# Tuning a minibinder against a bacterial acyl-CoA thioester hydrolase

The surface this binder covered, on a bacterial acyl-CoA thioester hydrolase, was a stretch of β-strands and neighbouring loops, with small hydrophobic side chains set among polar and charged ones. The binder was a 63-residue miniprotein. All structures and outcomes here came from computational prediction, with no experiment to confirm them.

Target sequence: MSEYYHQVQYYETDRMQITHHSNYIRYMEEARTDFLDKIDWPFEKLEKSGITSPVASVNGKYLKPTTFPDKIRIETQVSEVGVAKLILKYQMFHNDELVFEGISEHGFLDANNRIINLKRKLPEFYKALQESQED

Starting binder: SPEDGLLASYPIRYEGRDYMAYVFPDGDDLEVVVLPAPGETEPPDFATDRAISRIALEIFRAQ

Here is the predicted structure of the unmutated complex.
């Protein structure tokens, strides 16, 4: 489980001074980037190997509104490490109250846009993800 | 062999958008990965992802 903090910016709120729902998708991306950094597999390292990681699907539940300048604590954990996909779960808190929860699923492509078997093609990354899941 | 690689891939058009579905062996089960086709920028929601996964498995199991 990894922690990331995002402070809601004024431009992220709508006319009603509520964080626009689309921004929670961006917060998940920020938290995912931070998580990968912390396990020593930053996107830069994957990119040097010719690997991209497209989003396969994303889902979220908006539980309580947030506004500027709320500080959101985002807890990211590996929900599943599959053969060719990664599933991450996110819980987002403001003042220890759950405001959003989400799940994202990711595939991995090589430089020729071919789908990657993580365990076979990226065994060290696969192991790092599994170890993160076990804590 | 199925254990070491991709078993099948299918281009699937669903509700006006194009996807690629990939089928892998996962022990005694199968894993499906669904990605937007090249040129599509929006990821599906879970309902769409699951619907496409079911279509891919139906095609695969009918072989």
């Amino acid at each position: 489980m990894s922690e990331y903090y995002h402070q809601v910016q004024y431009y992220e709120t709508d006319r009603m001074q509520i964080t626009h729902h689309s921004n929670y998708i961006r917060y998940m991306e920020e938290a995912r980037t931070d998580f990968l950094d912390k396990i020593d597999w930053p996107f830069e390292k994957l990119e040097k190997s010719g690997i991209t990681s497209p989003v396969a699907s994303v889902n979220g539940k908006y539980l309580k509104p947030t506004t500027f300048p709320d500080k959101i604590r985002i807890e990211t954990q590996v929900s599943e490490v599959g053969v060719a996909k990664l599933i991450l779960k996110y819980q987002m808190f403001h003042n220890d109250e759950l405001v959003f929860e989400g799940i994202s699923e990711h595939g991995f492509l090589d430089a020729n846009n071919r789908i990657i078997n993580l365990k076979r093609k990226l065994p060290e990354f696969y192991k790092a993800l599994q170890e993160s899941q076990e804590d | 062999s199925p254990e070491d690689g991709l078993l099948a891939s299918y281009p699937i058009r669903y509700e006006g958008r194009d996807y690629m579905a990939y089928v892998f062996p996962d022990g005694d089960d199968l894993e499906v990965v669904v990605l937007p086709a090249p040129g599509e920028t929006e990821p599906p929601d879970f309902a769409t992802d699951r619907a496409i996964s079911r279509i891919a498995l139906e095609i695969f199991r009918a072989q």

In the starting model, the binder's second and third strands lay against target residues V83, A84, K85 and I115. A binder loop and the helix after it followed the target from V55 to N59 and reached across to I103 and E105. A script chose the mutations, and each variant was built on the parent sequence, meaning the best design up to that point.

1. F46Y added a hydroxyl to a ring in the binder's helix that packed against the target's S57, V58, N59, I103 and E105. Predicted affinity was compromised, and the parent stayed. Tyrosine kept only the contact with N59. A hydroxyl is costly to bury without a partner, which may have pushed the ring out of this site.

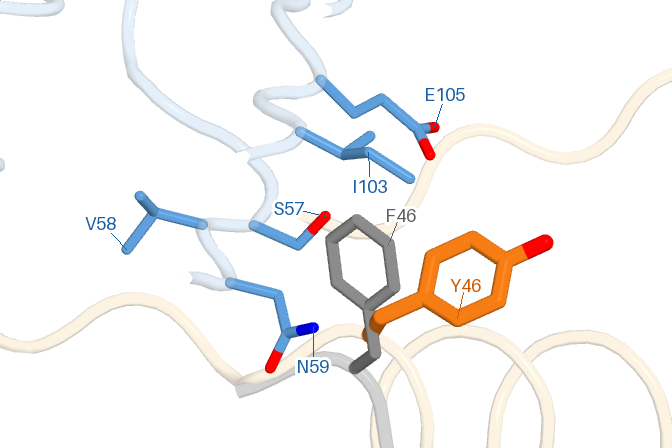
F46Y beside target residues S57, V58, N59, I103 and E105, with the old side chain in gray, the new one in orange and the target's residues in blue. These views use one predicted model apiece and draw its polar contacts as dashes; a bond that most other predictions lack is treated as absent in the text.

2. L6D and D26T changed a binder loop leucine that rested on the target's I115 and a second-strand aspartate that rested on V83. Against the parent, this variant ranked lower for predicted binding and was dropped. D6 found no stable contact, T26 only grazed V83, and binder R50 lost its salt bridge to target E105. Putting a charge beside I115 was a plausible cost, though neither mutation was tested alone.

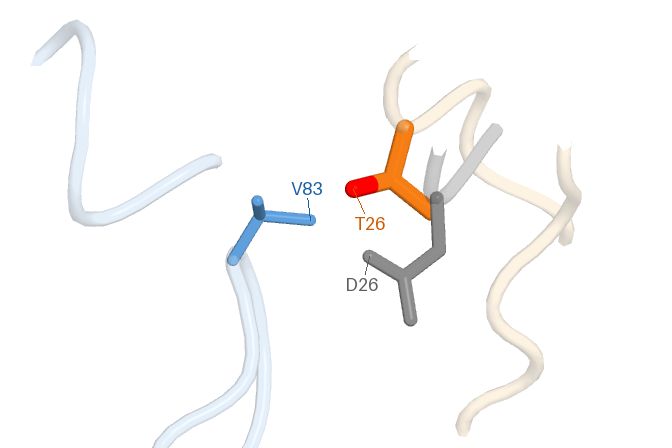
D26T beside the target's V83.

3. F46M and D49K both fell in the binder's helix, where F46 covered the target patch around I103, and D49 touched S57 while sitting near the like-charged E105. This binder was expected to hold the target about as tightly as the parent, which was retained. M46 touched only N59. K49 formed a salt bridge with E105, but the binder's R50 lost its own, so gains and losses may have cancelled.

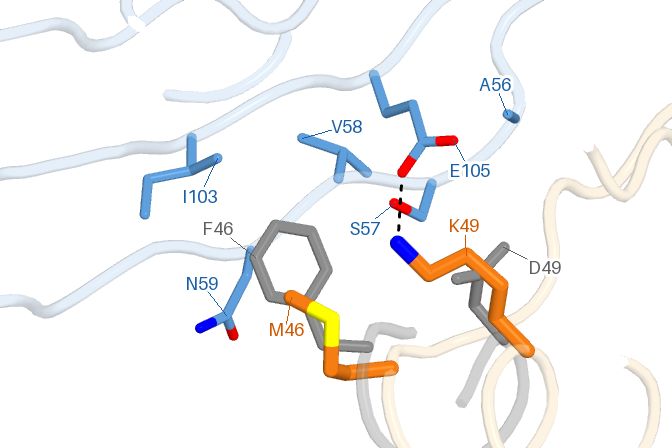
F46M and D49K with target residues A56 to N59, I103 and E105.

4. F24L and L35I altered the binder's second and third strands. F24 had packed on the target's V83, A84 and I115, and L35 on P54, A56 and L109. Predicted affinity went up, and this became the parent sequence. L24 touched A84 and N117, while I35 kept P54. Elsewhere, binder residues V33, P43 and F46 gained contacts with target I115, V58 and I87, respectively. The new side chains may have let the sheet settle more snugly, but the credit belonged to the pair.

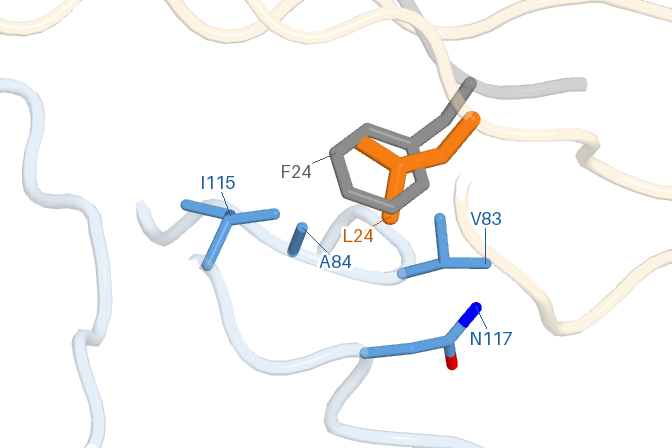
F24L among target residues V83, A84, I115 and N117.

5. F46M came next on its own, replacing a ring that now packed on the target's S57, N59, I87, I103 and E105. Modelled binding surpassed the parent's, and the mutation was carried forward. Methionine kept the backbone hydrogen bond to N59 and packed only on I103, so the gain did not come from broader contact. A flexible, nonpolar chain perhaps fitted more comfortably than a rigid ring. The earlier tie with M46 had involved D49K and a different parent.

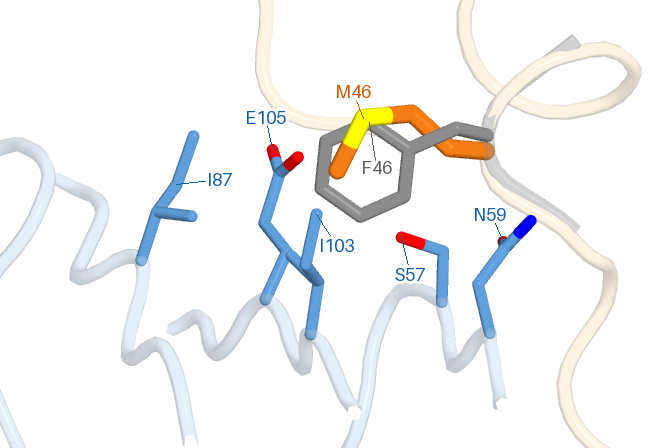
F46M with target residues S57, N59, I87, I103 and E105.

6. V32L lengthened a residue in the binder's third strand that only brushed the target's K85. Affinity was predicted to suffer, so valine stayed. Leucine made the same faint contact, and binder E31 was no longer close to target E80, neither of which explained the loss. Valine's stronger preference for β-strands may have mattered.

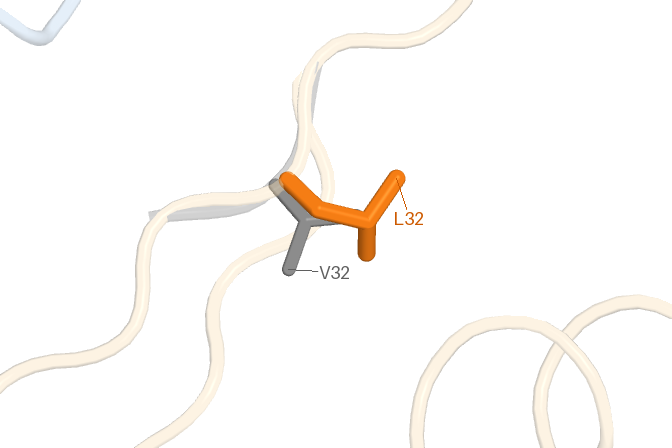
V32L, with no target residue near enough to be drawn.

7. D49S removed the binder helix's aspartate that lay on the target's S57, close to the negative E105. The variant ranked above the parent for predicted binding and took its place. Serine hardly touched either residue, and binder R50 lost its salt bridge to E105 along with its proximity to the positive K85. Relief from like-charge repulsion was a likely reason for the gain. D49K had also removed the acid without a net benefit, but it had brought a long side chain and a second mutation.

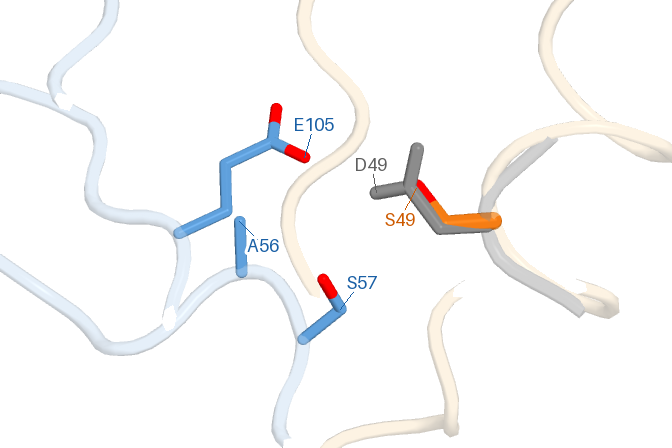
D49S near the target's A56, S57 and E105.

8. E31T shortened a glutamate in the binder's third strand. Despite lying near the target's acidic E80, it had packed on G82, V83 and K85 and hydrogen-bonded to the backbone of V83 and A84. The variant was expected to bind less tightly and was set aside. Threonine merely skimmed V83 and K85, apparently too short to reach those backbone groups. The binder's N-terminal loop also lost contacts the parent had acquired, from P2 to target R120 and from D4 to K121.

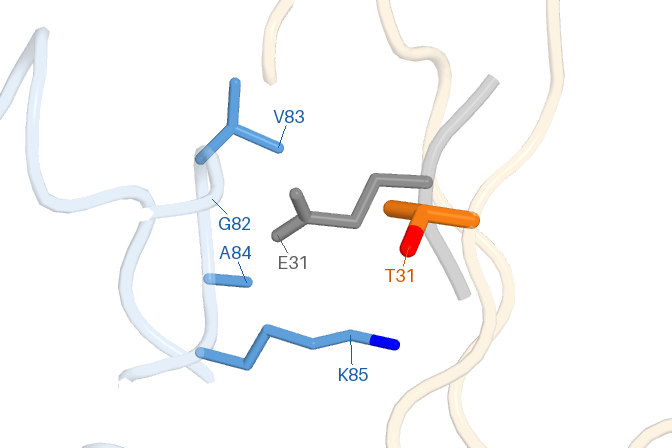
E31T against target residues G82, V83, A84 and K85.

9. M46H put a polar ring in place of the binder methionine that packed on the target's I103. Predicted affinity went down, and methionine was kept. The backbone hydrogen bond to N59 survived, but the I103 contact disappeared, as did the N-terminal contacts with target R120 and K121. Together with the tyrosine result, this suggested that the site preferred a nonpolar side chain.

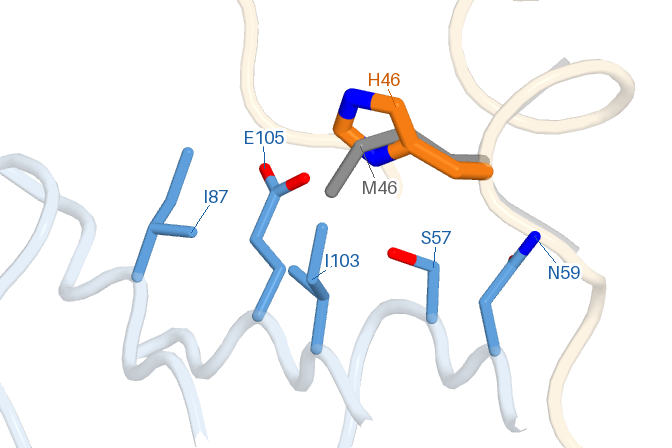
M46H with target residues S57, N59, I87, I103 and E105.

10. P43A replaced a binder loop proline that lay on the target's V55 and V58. Modelled binding resembled that of the parent, which was left unchanged. Alanine kept V55 and touched S57 instead of V58. A small nonpolar side chain seemed sufficient here, even without proline's rigidity.

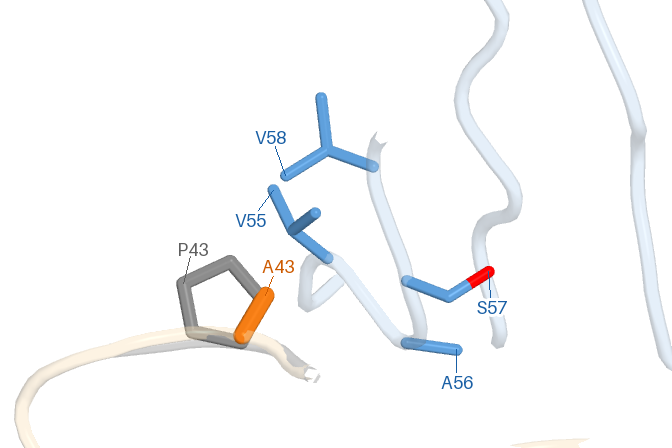
P43A alongside target residues V55 to V58.

11. G5L and Y22M changed a binder loop glycine, in glancing contact with the target's N117 and R120, and a second-strand tyrosine that packed on I115. Predicted affinity was severely compromised, and both were discarded. L5 packed on N117 and R120, and M22 still reached I115. However, binder residues D4, L6 and L24 lost their packing on target K121, I115 and N117, respectively. A bulky residue at position 5 may have displaced the loop, though Y22M could also have contributed.

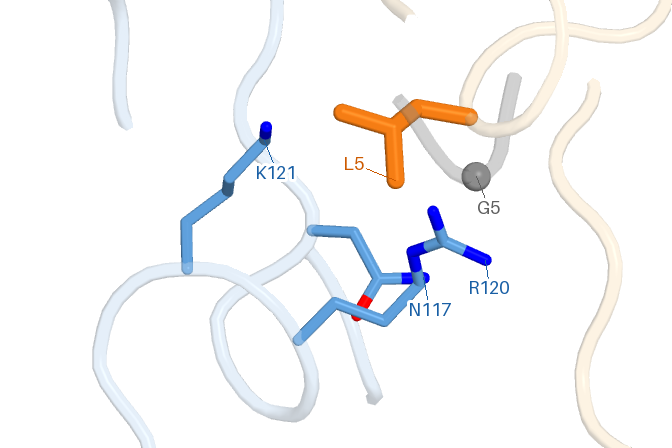
G5L near the target's N117, R120 and K121.

12. E31Y put an aromatic ring where the binder's glutamate had fitted against the target loop from G82 to K85. This variant ranked far below the parent for predicted binding and was not kept. Tyrosine retained packing and a hydrogen bond only at A84, and the binder also lost contacts with target N117, R120 and K121. The ring was probably too bulky and rigid to follow the loop as glutamate had.

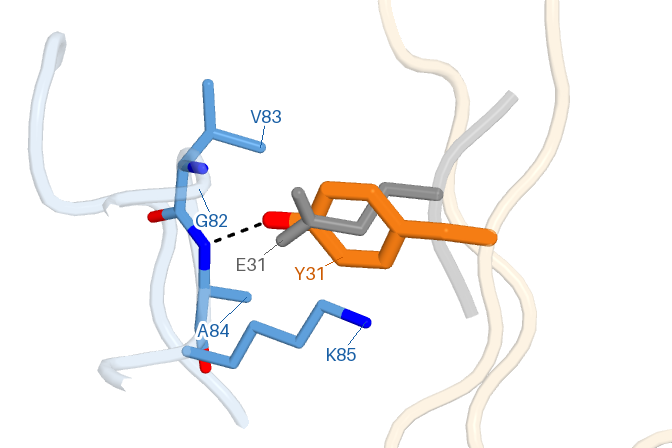
E31Y against target residues G82 to K85.

13. E31Q kept the shape of the binder glutamate, which was hydrogen-bonded to the target's V83 and A84, but removed its charge. The variant was expected to bind less strongly, so the parent stood. Glutamine preserved the local packing and both backbone partners, although binder D4 stopped packing on target K121. The charge itself therefore seemed useful despite nearby E80, perhaps because a carboxylate accepts stronger hydrogen bonds and complements the target's K85.

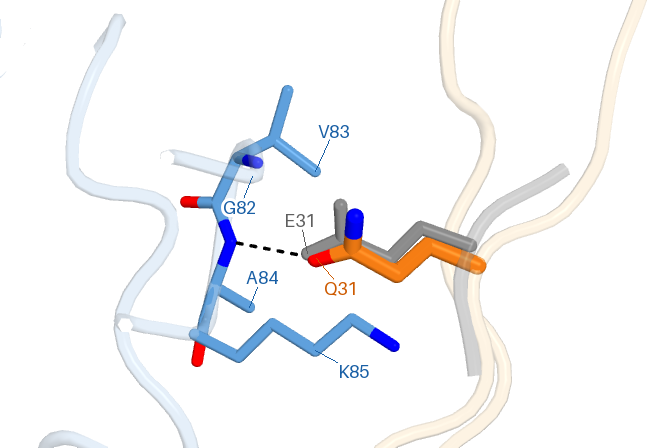
E31Q beside the target's G82, V83, A84 and K85.

14. L24W and V33L enlarged two residues on the binder's sheet. L24 had touched the target's A84 and N117, and V33 had touched A84, K85 and I115. Predicted affinity dropped sharply, and neither mutation was adopted. Both side chains reached further, with W24 adding V83, I115 and I116, and L33 adding E105 and G107. Meanwhile, binder P2 and D4 came away from target R120 and K121. The pair may have overfilled the interface and shifted the binder.

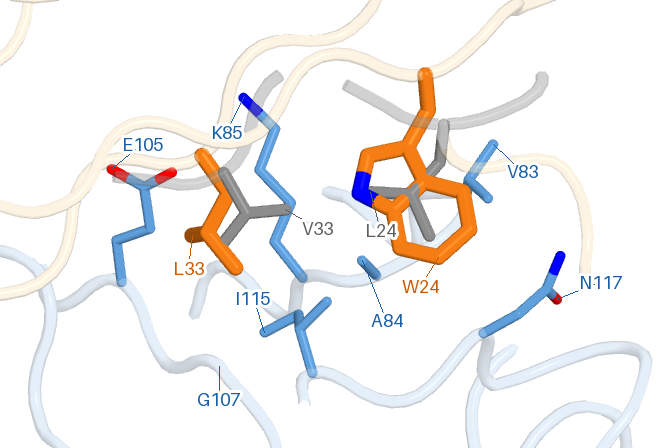
L24W and V33L among target residues V83, A84, K85, E105, G107, I115 and N117.

15. E31D kept the charge but took one carbon from the binder side chain that spanned the target's G82 to K85. Modelled binding trailed the parent's by a wide margin, and glutamate remained. Aspartate formed a salt bridge with K85 and still bonded to V83's backbone, but it lost the A84 hydrogen bond and the packing on G82. Reach evidently mattered as well as charge, and the salt bridge did not compensate.

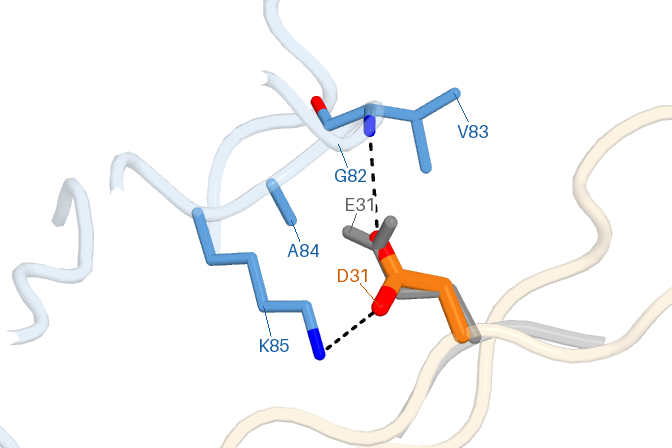
E31D with the target loop from G82 to K85.

16. G5A and P36D changed two binder residues with only marginal contacts, the loop glycine near target N117 and R120 and a third-strand proline near V55 and A56. Affinity was predicted to be badly weakened, and the variant was dropped. Neither new residue held a stable contact, and binder P2 and L24 lost target R120 and N117, respectively. Glycine and proline both shape the backbone, so either change could have disturbed the binder's conformation.

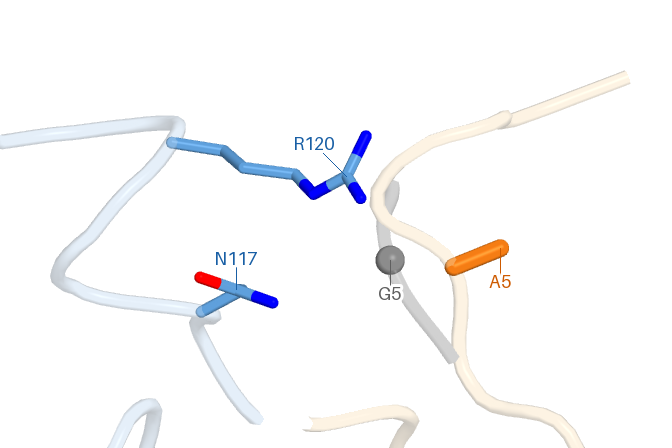
G5A near the target's N117 and R120.

17. E31R reversed the charge of the binder residue that bonded to the target's V83 and A84 backbone, near both E80 and K85. It ranked far lower than the parent for predicted binding and was discarded. The model could not place this variant with confidence, so its contacts were unknown. Arginine might have paired with E80, but its side chain donates hydrogen bonds where glutamate accepts them, and K85 could have repelled it.

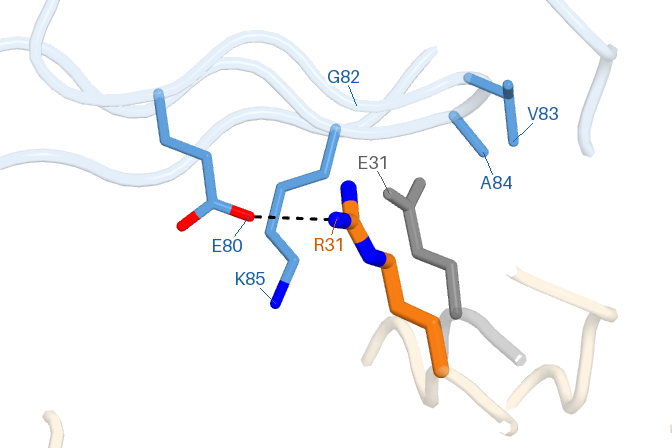
E31R with target residues E80 and G82 to K85.

18. E3D shortened an acid in the binder's N-terminal loop that lightly touched the target's R120 and K121. This binder was expected to bind about as well as the parent, which was retained. D3 made no lasting contact, and binder P2 lost its backbone hydrogen bond to R120. These peripheral contacts appeared to contribute little on their own.

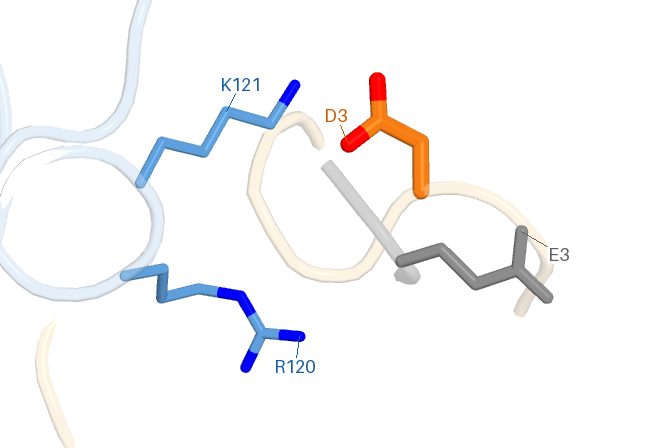
E3D near the target's R120 and K121.

The best design overall was variant 7, carrying F24L, L35I, F46M and D49S. It ranked far above the starting binder for predicted binding, and its interface was modelled with confidence.

Final binder: SPEDGLLASYPIRYEGRDYMAYVLPDGDDLEVVVIPAPGETEPPDMATSRAISRIALEIFRAQ

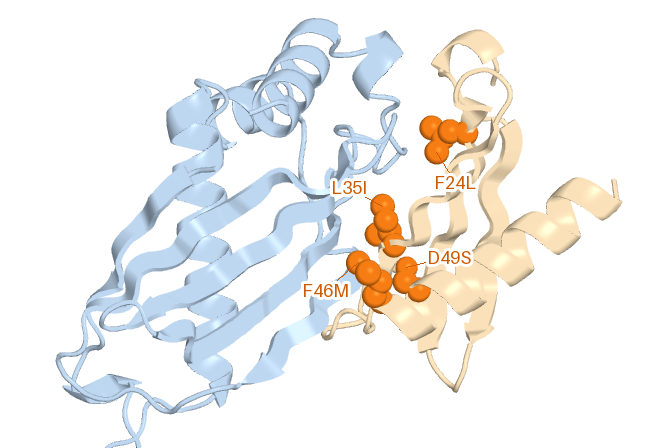
The final complex, with the target in pale blue, the binder in pale orange and the side chains that differ from the start as orange spheres.

For this target, the predictions favored a glutamate at binder position 31, with the length and charge to engage the backbone of the target's V83 and A84. Shorter, neutral, aromatic and positive replacements all fared worse. They also favored a flexible, nonpolar methionine at position 46 against the target's I103, and a small, neutral serine at 49 in place of an acid near E105.

On the binder's sheet, the preferred combination was moderately sized hydrophobic residues: L24 and V33 over the target's A84, and I35 on P54 and L109. Binder L6 and Y22 covered target I115, while P44, which was never varied, made a backbone hydrogen bond with V58. Binder positions 3 and 43 tolerated the small changes tried.

The predictions argued against polar rings at binder position 46, leucine at 32, and enlarging 24 and 33 together. They also suggested caution in replacing the binder's G5, L6, Y22, D26 or P36, although these were only changed in pairs. Throughout, a good fit of shape and charge appeared to matter more than added contacts.